# Tuning a nanobody against a cystatin domain

Our target was a cystatin domain-containing protein from Eumetazoa, possibly one domain of a longer chain: MLRGGIGEVKPATPEVQELCNQLKADAEKHSGENYDEFVALEYKTQVVAGTNYFIKVCVGSESYIHLRVYQPLPHTKQPPQLSSCQMSKAKHDEISYF

Our starting binder was a nanobody of 119 residues: QVQLVESGGGLVQAGGSLRLSCAASGSIFNIVAMGWYRQAPGKQRELVAAIYDDGSTLYADSVKGRFTISRDNAKNTVYLQMNSLKPGDTAVYYCNLMQIPNKRAYFYWGQGTQVTVSS

Folding the sequences together gives this model.
């Protein structure tokens, strides 16, 4: 697996939080949980035909998950998609390719 | 309501230095990150540097080794020391703050300060 395509970590933005909000239900389905807190903290991106987002999300006190989200190019008018989810992450776990 | 006030911008010759400051005031609770972004004419705004609540820092590749971000927790102030400035560093620099007072993320931006680096 080549790891050189992932960008630098960046603090969350309102736009990244909105991506998370759109995919919250999908993440809950994957984990079997109902999240009261779903706050993006930081993320990395990877340029593809569109953008892959790798997002660290706080889901409660001392509870973190990482989301992989695919955002298609705007002209396709396709919604973002939850590609993968990593559960049981720690606050300081580095966001990596998955 | 949170207010961010930037200062320290200006005109400087290439190779010179500037120090930007950004003071946060108002309803400050649980700051997760403070940072600096910049936007040059005709370009998208880009992250320059950030400092997180655990003290860890992040720098854009273009400024690594030249810029240093730091914070003064007592003053809710973040600083950007910019050394070895290049004409390509010319931009409006924006301070940013993210906090989570009650399980919701809030994002705040300053009005920006102009940095101009002459050759």
């Amino acid at each position: 697996m080549l790891r050189g395509g992932i960008g630098e970590v960046k603090p969350a933005t309102p736009e990244v939080q909105e991506l998370c909000n759109q995919l919250k239900a999908d993440a809950e389905k994957h984990s079997g949980e109902n999240y009261d807190e779903f706050v993006a903290l930081e993320y990395k991106t990877q340029v593809v035909a569109g953008t892959n987002y790798f997002i660290k999300v706080c889901v409660g006190s001392e509870s973190y998950i990482h989301l992989r989200v695919y955002q298609p190019l705007p002209h396709t008018k396709q919604p973002p998609q939850l590609s993968s989810c990593q559960m049981s992450k720690a606050k300081h776990d580095e966001i990596s390719y998955f | 309501q949170v207010q961010l006030v930037e200062s320290g911008g200006g005109l400087v010759q290439a190779g010179g230095s500037l120090r930007l400051s950004c003071a946060a005031s108002g309803s400050i609770f649980n700051i997760v990150a403070m940072g600096w972004y910049r936007q040059a004419p005709g370009k998208q705004r880009e992250l320059v540097a950030a400092i997180y609540d655990d003290g860890s820092t992040l720098y854009a590749d273009s400024v690594k080794g030249r810029f240093t971000i730091s914070r003064d927790n007592a003053k809710n102030t973040v600083y950007l020391q910019m050394n070895s400035l290049k004409p390509g560093d010319t931009a409006v620099y924006y301070c940013n703050l993210m906090q989570i007072p009650n399980k919701r993320a809030y994002f705040y931006w300053g009005q920006g300060t102009q940095v101009t680096v002459s050759s």

Let's begin with the site, numbering residues sequentially along each chain rather than by an antibody scheme. The binder's CDR2, CDR3 and framework gathered around the target stretch from E8 to P14. CDR3 also reached a loop and strand spanning target D36 to L41, while CDR2 met a separate loop at target K91 and H92.

Every structure and outcome here came from computation, not from a laboratory measurement. At each step, a script made one or two mutations in the baseline, meaning the best design so far. Try guessing each outcome as we go.

## 1. Y52R+F107S

Binder Y52, in CDR2, rested on target P11, and binder F107, in CDR3, covered target A12, T13 and P14. With both rings replaced, predicted affinity decreased sharply, and the starting design remained the baseline. No reliable binding arrangement emerged. Lost aromatic packing was a plausible cause, but this step could not separate the two mutations.

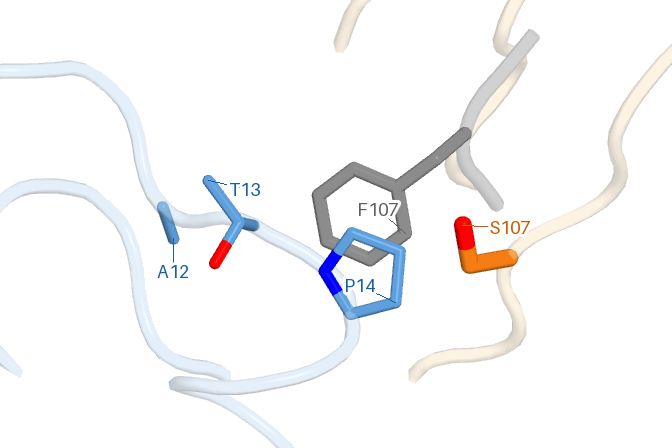
F107S beside target A12, T13 and P14, with the old side chain in gray, the new one in orange and target residues in blue. Dashes in these pictures mark polar contacts in a single prediction; the description keeps to bonds found in a majority of the models.

## 2. Y52S

Here the tyrosine against target P11 became a small, polar serine. The modelled interaction got much weaker, and the binder could not be placed with confidence. Serine was probably too short to reach the surface that tyrosine had covered.

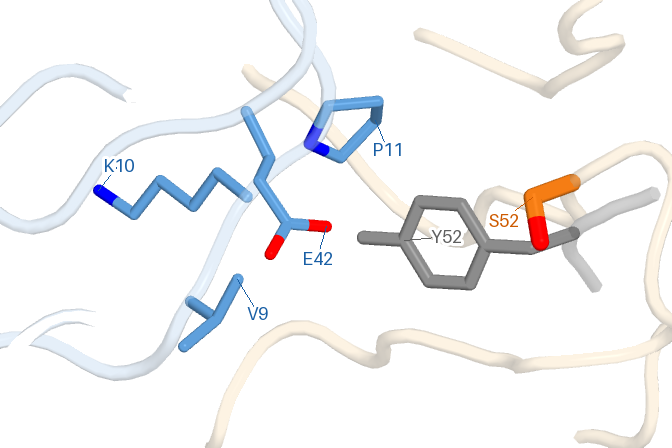
Y52S with target V9, K10, P11 and E42.

## 3. L58M

Binder L58, in CDR2, lay against target V9 and K10. With methionine there, the design was predicted to bind more tightly and became the baseline.

M58 kept both neighbors and added target P11 and E42, while binder Y52 gained a hydrogen bond to the backbone of target L41. The longer, unbranched side chain probably followed this surface more closely.

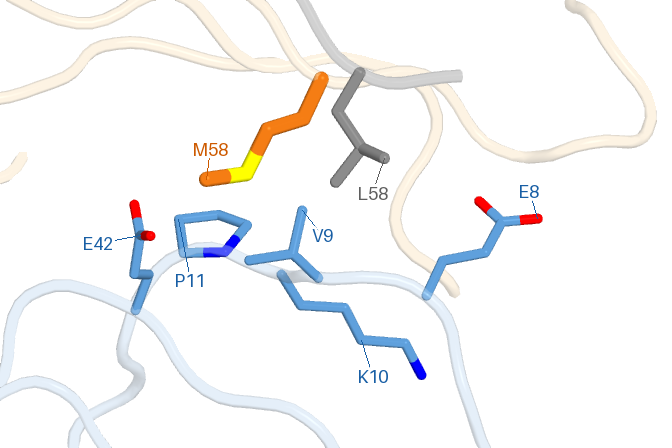
L58M among target E8, V9, K10, P11 and E42.

## 4. D54G

Binder D54, also in CDR2, hydrogen-bonded to target H92. When glycine replaced it, predicted affinity decreased.

G54 made no lasting contact, binder Y52 lost its bond to target L41, and some packing on target V9 and P11 disappeared. Gains elsewhere, including a salt bridge from binder K64 to target E8, did not compensate. Glycine may have loosened the loop.

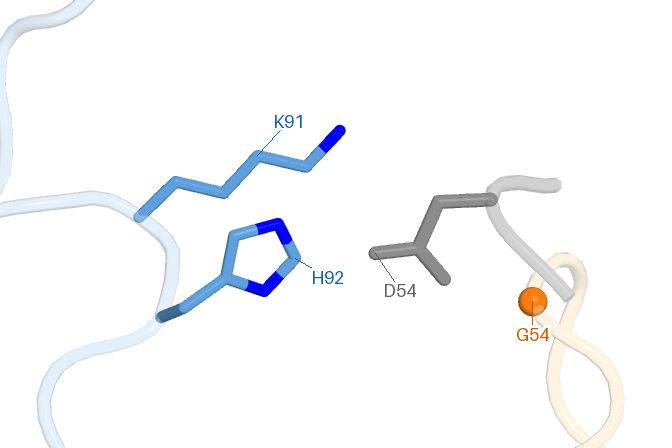
D54G near target K91 and H92.

## 5. F107L

Could leucine stand in for the CDR3 phenylalanine lying across target A12, T13 and P14? This variant was predicted to bind far more weakly and gave no dependable complex. Both side chains are hydrophobic, so the patch seemed to need something more, perhaps the broad, flat face of a ring.

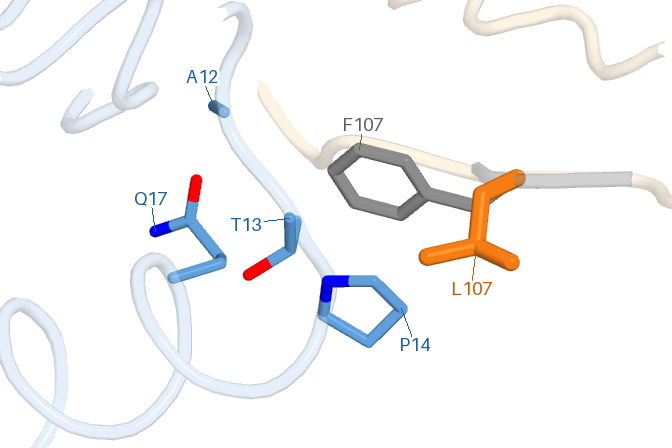
F107L superimposed on the baseline pose, with target A12, T13, P14 and Q17.

## 6. Y59L+F107H

Binder Y59, in CDR2, only grazed target E8, while binder F107 covered target A12 through P14. Changing both made the modelled interaction weaker.

L59 had no persistent partner, and H107 held target T13 and P14 but not A12. Binder M58 slipped off target V9 and K10, and binder Y52 lost its hydrogen bond. Histidine's smaller, more polar ring may have been a partial substitute, though either mutation could have caused the decline.

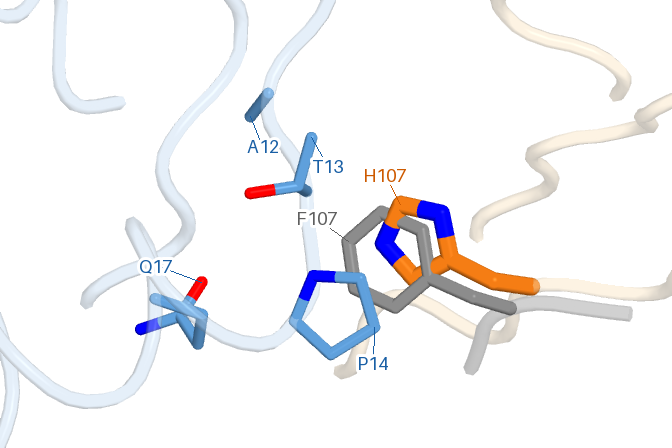
F107H against target A12, T13, P14 and Q17.

## 7. K103N+R104Y

In CDR3, K103 formed a salt bridge with target D36 and leaned on target E37, while binder R104 had no stable contact. Predicted affinity decreased steeply, leaving no trustworthy structure to inspect. Removing two positive charges near an acidic target loop was a likely reason, though their separate roles stayed unknown.

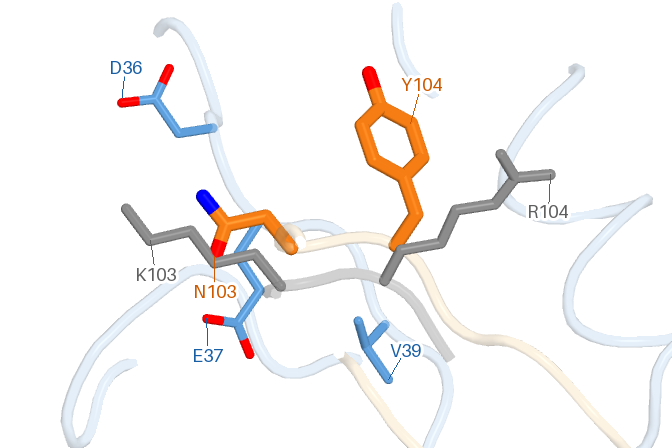
K103N+R104Y with target D36, E37 and V39.

## 8. I100V+F107W

Both mutations fell in CDR3, where I100 touched target V39 and F107 sat over target A12, T13 and P14. The modelled interaction got stronger, and the pair joined L58M in the baseline.

V100 still touched target V39. W107 retained the old ring's contacts, reached target Q17 and hydrogen-bonded to the backbone of target A12. Tryptophan offers a wider face and an NH donor that phenylalanine lacks. That suggested an explanation, but neither mutation was tested alone.

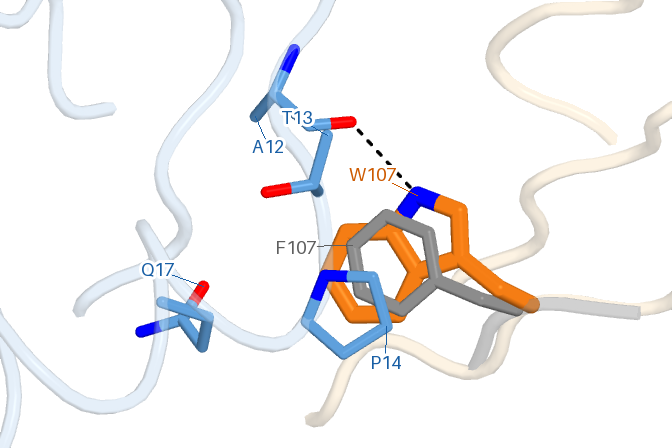
F107W alongside target A12, T13, P14 and Q17.

## 9. K103P+A105V

Binder K103 still bridged to target D36 and touched target E37, and A105, farther along CDR3, brushed target Q17 and V39. The double mutant was predicted to bind much more weakly, with no convincing placement on the target. Proline removed the charge and may have distorted the loop, while valine may have crowded its neighbors.

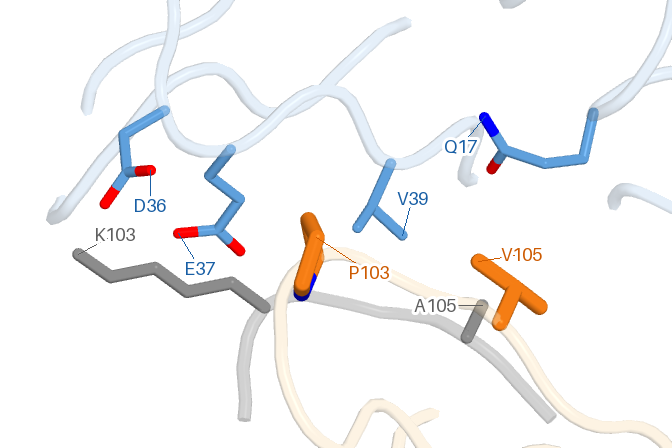
K103P+A105V overlaid on the baseline pose, with target Q17, D36, E37 and V39.

## 10. Y52R

In this baseline, binder Y52 hydrogen-bonded to the backbone of target L41. With arginine in its place, predicted affinity increased, and the mutation was carried forward.

R52 formed a salt bridge with target E42, and binder M98 picked up target A12. Those gains apparently outweighed the contacts lost between binder D54 and target K91 and H92, and between binder M58 and target E42. Recall that this same arginine appeared in step 1. That loss may have come from F107S, although the surrounding sequence also differed.

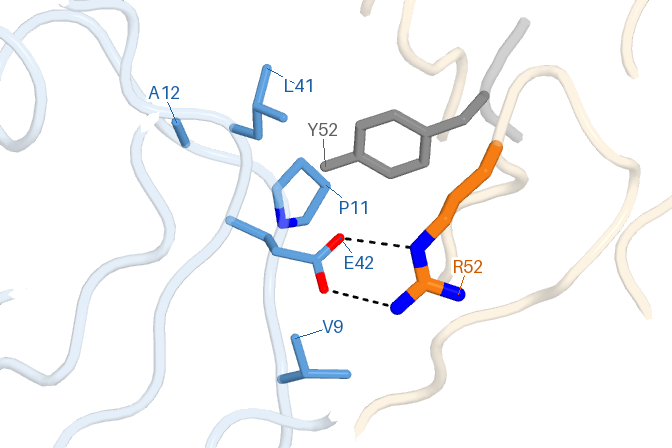
Y52R with target V9, P11, A12, L41 and E42.

## 11. R104L

Binder R104, in CDR3, made only glancing contact with target V39. Leucine made the modelled interaction far weaker, and no well-defined complex remained. So small a contact did not explain the loss. Arginine may have supported the loop's shape or its attraction to the acidic surface nearby.

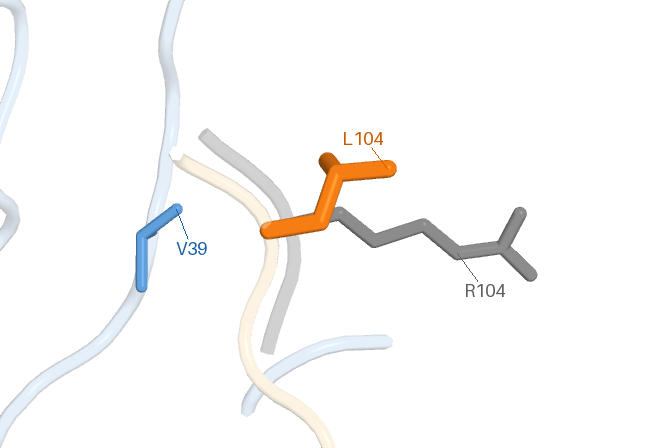
R104L placed on the baseline pose, beside target V39.

## 12. W107V

Binder W107 spanned target A12, T13, P14 and Q17 and bonded to the A12 backbone. With valine, predicted affinity decreased greatly. The binder adopted a different pose, in which V107 met target P14, Q17 and E18. A short, branched side chain presumably could not cover the original patch, and it offered no hydrogen bond donor.

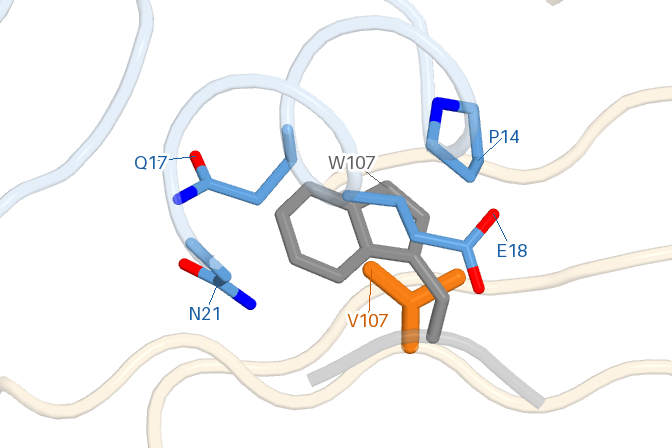
W107V with the previous binder laid onto the new pose, showing target P14, Q17, E18 and N21.

## 13. W107E

Next, the same tryptophan over target A12 through P14 and Q17 became glutamate. This design was predicted to bind far more weakly, and its position on the target was uncertain. Glutamate supplied neither a ring nor a donor, and burying its charge would probably have been costly.

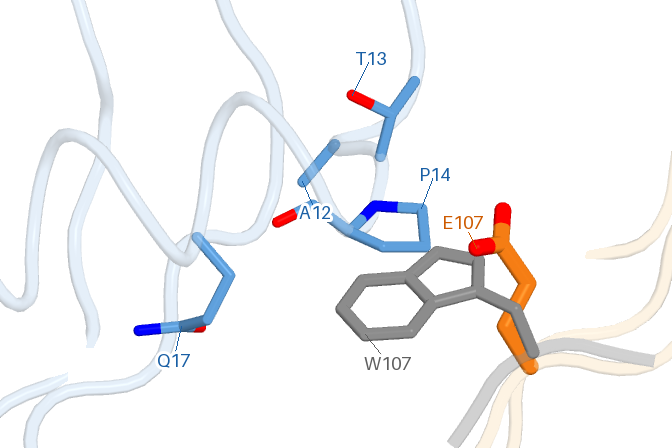
W107E mapped onto the baseline pose, with target A12, T13, P14 and Q17.

## 14. M58V

Back in CDR2, M58 stretched along target V9, K10 and P11. The modelled interaction got much weaker with valine, which touched only target V9. Across valine, leucine and methionine, greater reach seemed to be what this position rewarded.

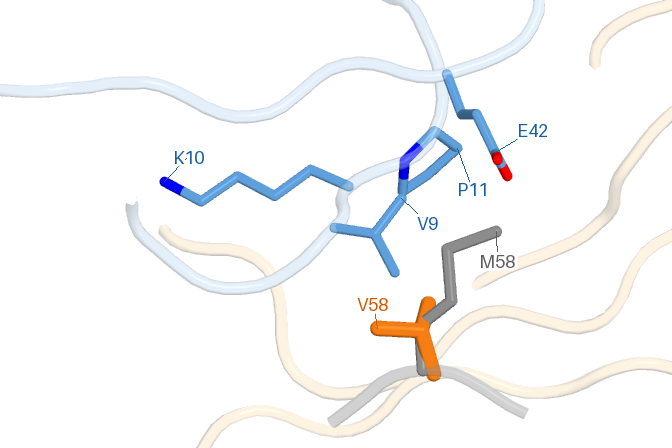
M58V near target V9, K10, P11 and E42.

## 15. R52E

This mutation reversed the charge of binder R52, the salt-bridge partner of target E42. Predicted affinity decreased by a wide margin, and no credible pose was found. The likely reason was that an attraction had become a repulsion between two glutamates.

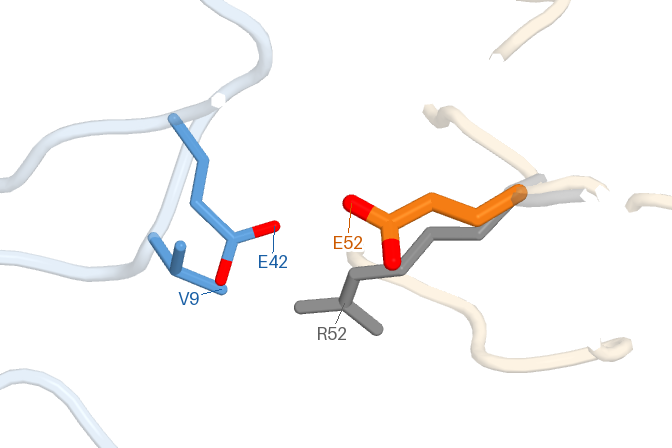
R52E set onto the baseline pose, with target V9 and E42.

## 16. A50W

Binder A50, in CDR2, placed its methyl group against target P11. With tryptophan there, the nanobody was predicted to bind more weakly.

W50 still touched target P11, and binder D54 regained its bond to target H92. However, binder M58 lost target K10, and binder M98 lost target A12. The extra bulk may have pushed these neighbors away.

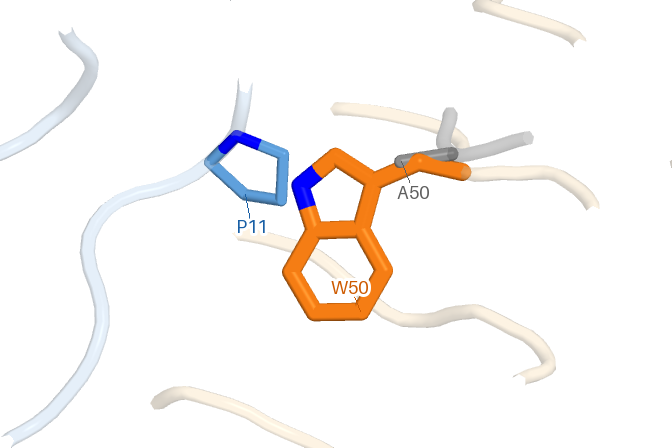
A50W against target P11.

## 17. R52G+D53N

These adjacent CDR2 residues each formed a salt bridge, R52 with target E42 and D53 with target K91. Replacing both made the modelled interaction much weaker, with no reliable geometry to examine. Neither charge pair could survive, and glycine may also have made the loop more mobile.

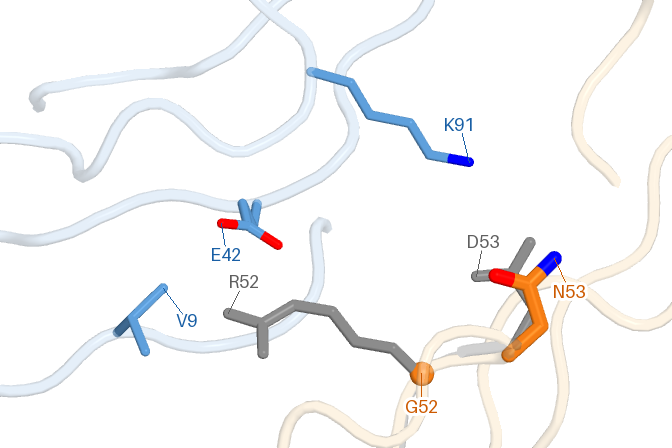
R52G+D53N overlaid on the baseline pose, with target V9, E42 and K91.

## 18. D53S

Here binder D53, paired with target K91, became serine. Predicted affinity was essentially unchanged, and the baseline stayed as it was. S53 made no consistent contact, so the bridge apparently contributed little, perhaps because water competed for those charges. That pointed toward R52G as the main problem in step 17, without proving it.

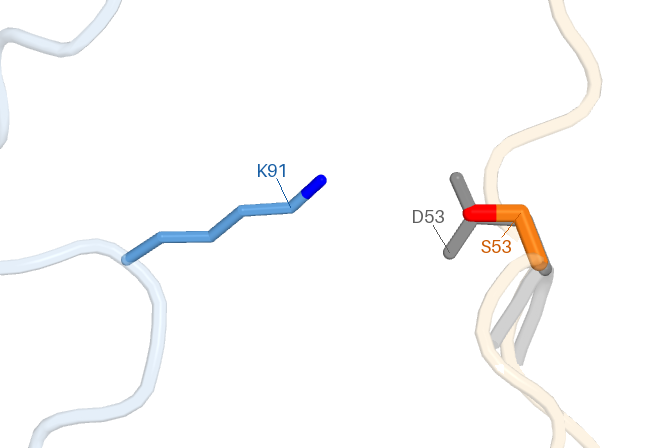
D53S beside target K91.

## The resulting design and what the target wanted

The best design carried Y52R+L58M+I100V+F107W. Its complex was modelled with confidence, and it was predicted to bind far more tightly than the start.

Its sequence was: QVQLVESGGGLVQAGGSLRLSCAASGSIFNIVAMGWYRQAPGKQRELVAAIRDDGSTMYADSVKGRFTISRDNAKNTVYLQMNSLKPGDTAVYYCNLMQVPNKRAYWYWGQGTQVTVSS

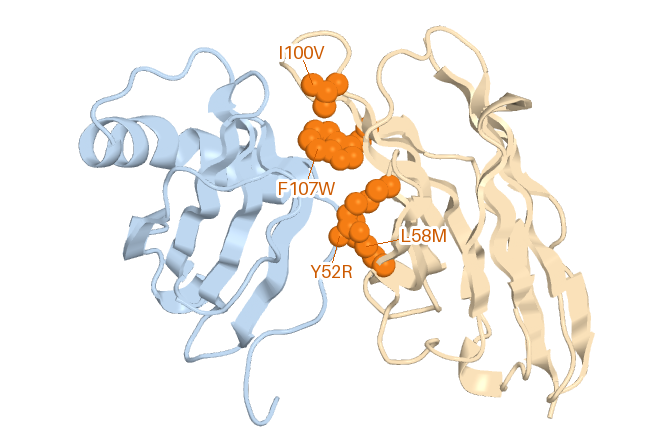
The whole final complex, with the target in pale blue, the binder in pale orange and the side chains that differ from the start as orange spheres.

So what should you take away? At binder position 107, the predictions favored a large aromatic ring over target A12 through P14, with tryptophan, introduced alongside V100, also reaching target Q17 and bonding to the backbone. At binder 58, they favored a long, flexible hydrophobic chain along target V9 through P11. At binder 52, they favored arginine opposite target E42, at least with the other retained mutations present.

They also favored keeping binder A50 small, retaining binder D54 over glycine, and preserving the positive CDR3 pair K103 and R104 near target D36 and E37, although K103 was never changed alone. The salt bridge from binder D53 appeared dispensable. The binder changes to avoid, by these predictions, were nonaromatic residues at 107, a short chain at 58, a small or acidic residue at 52, bulk at 50, and loss of positive charge at 103 and 104.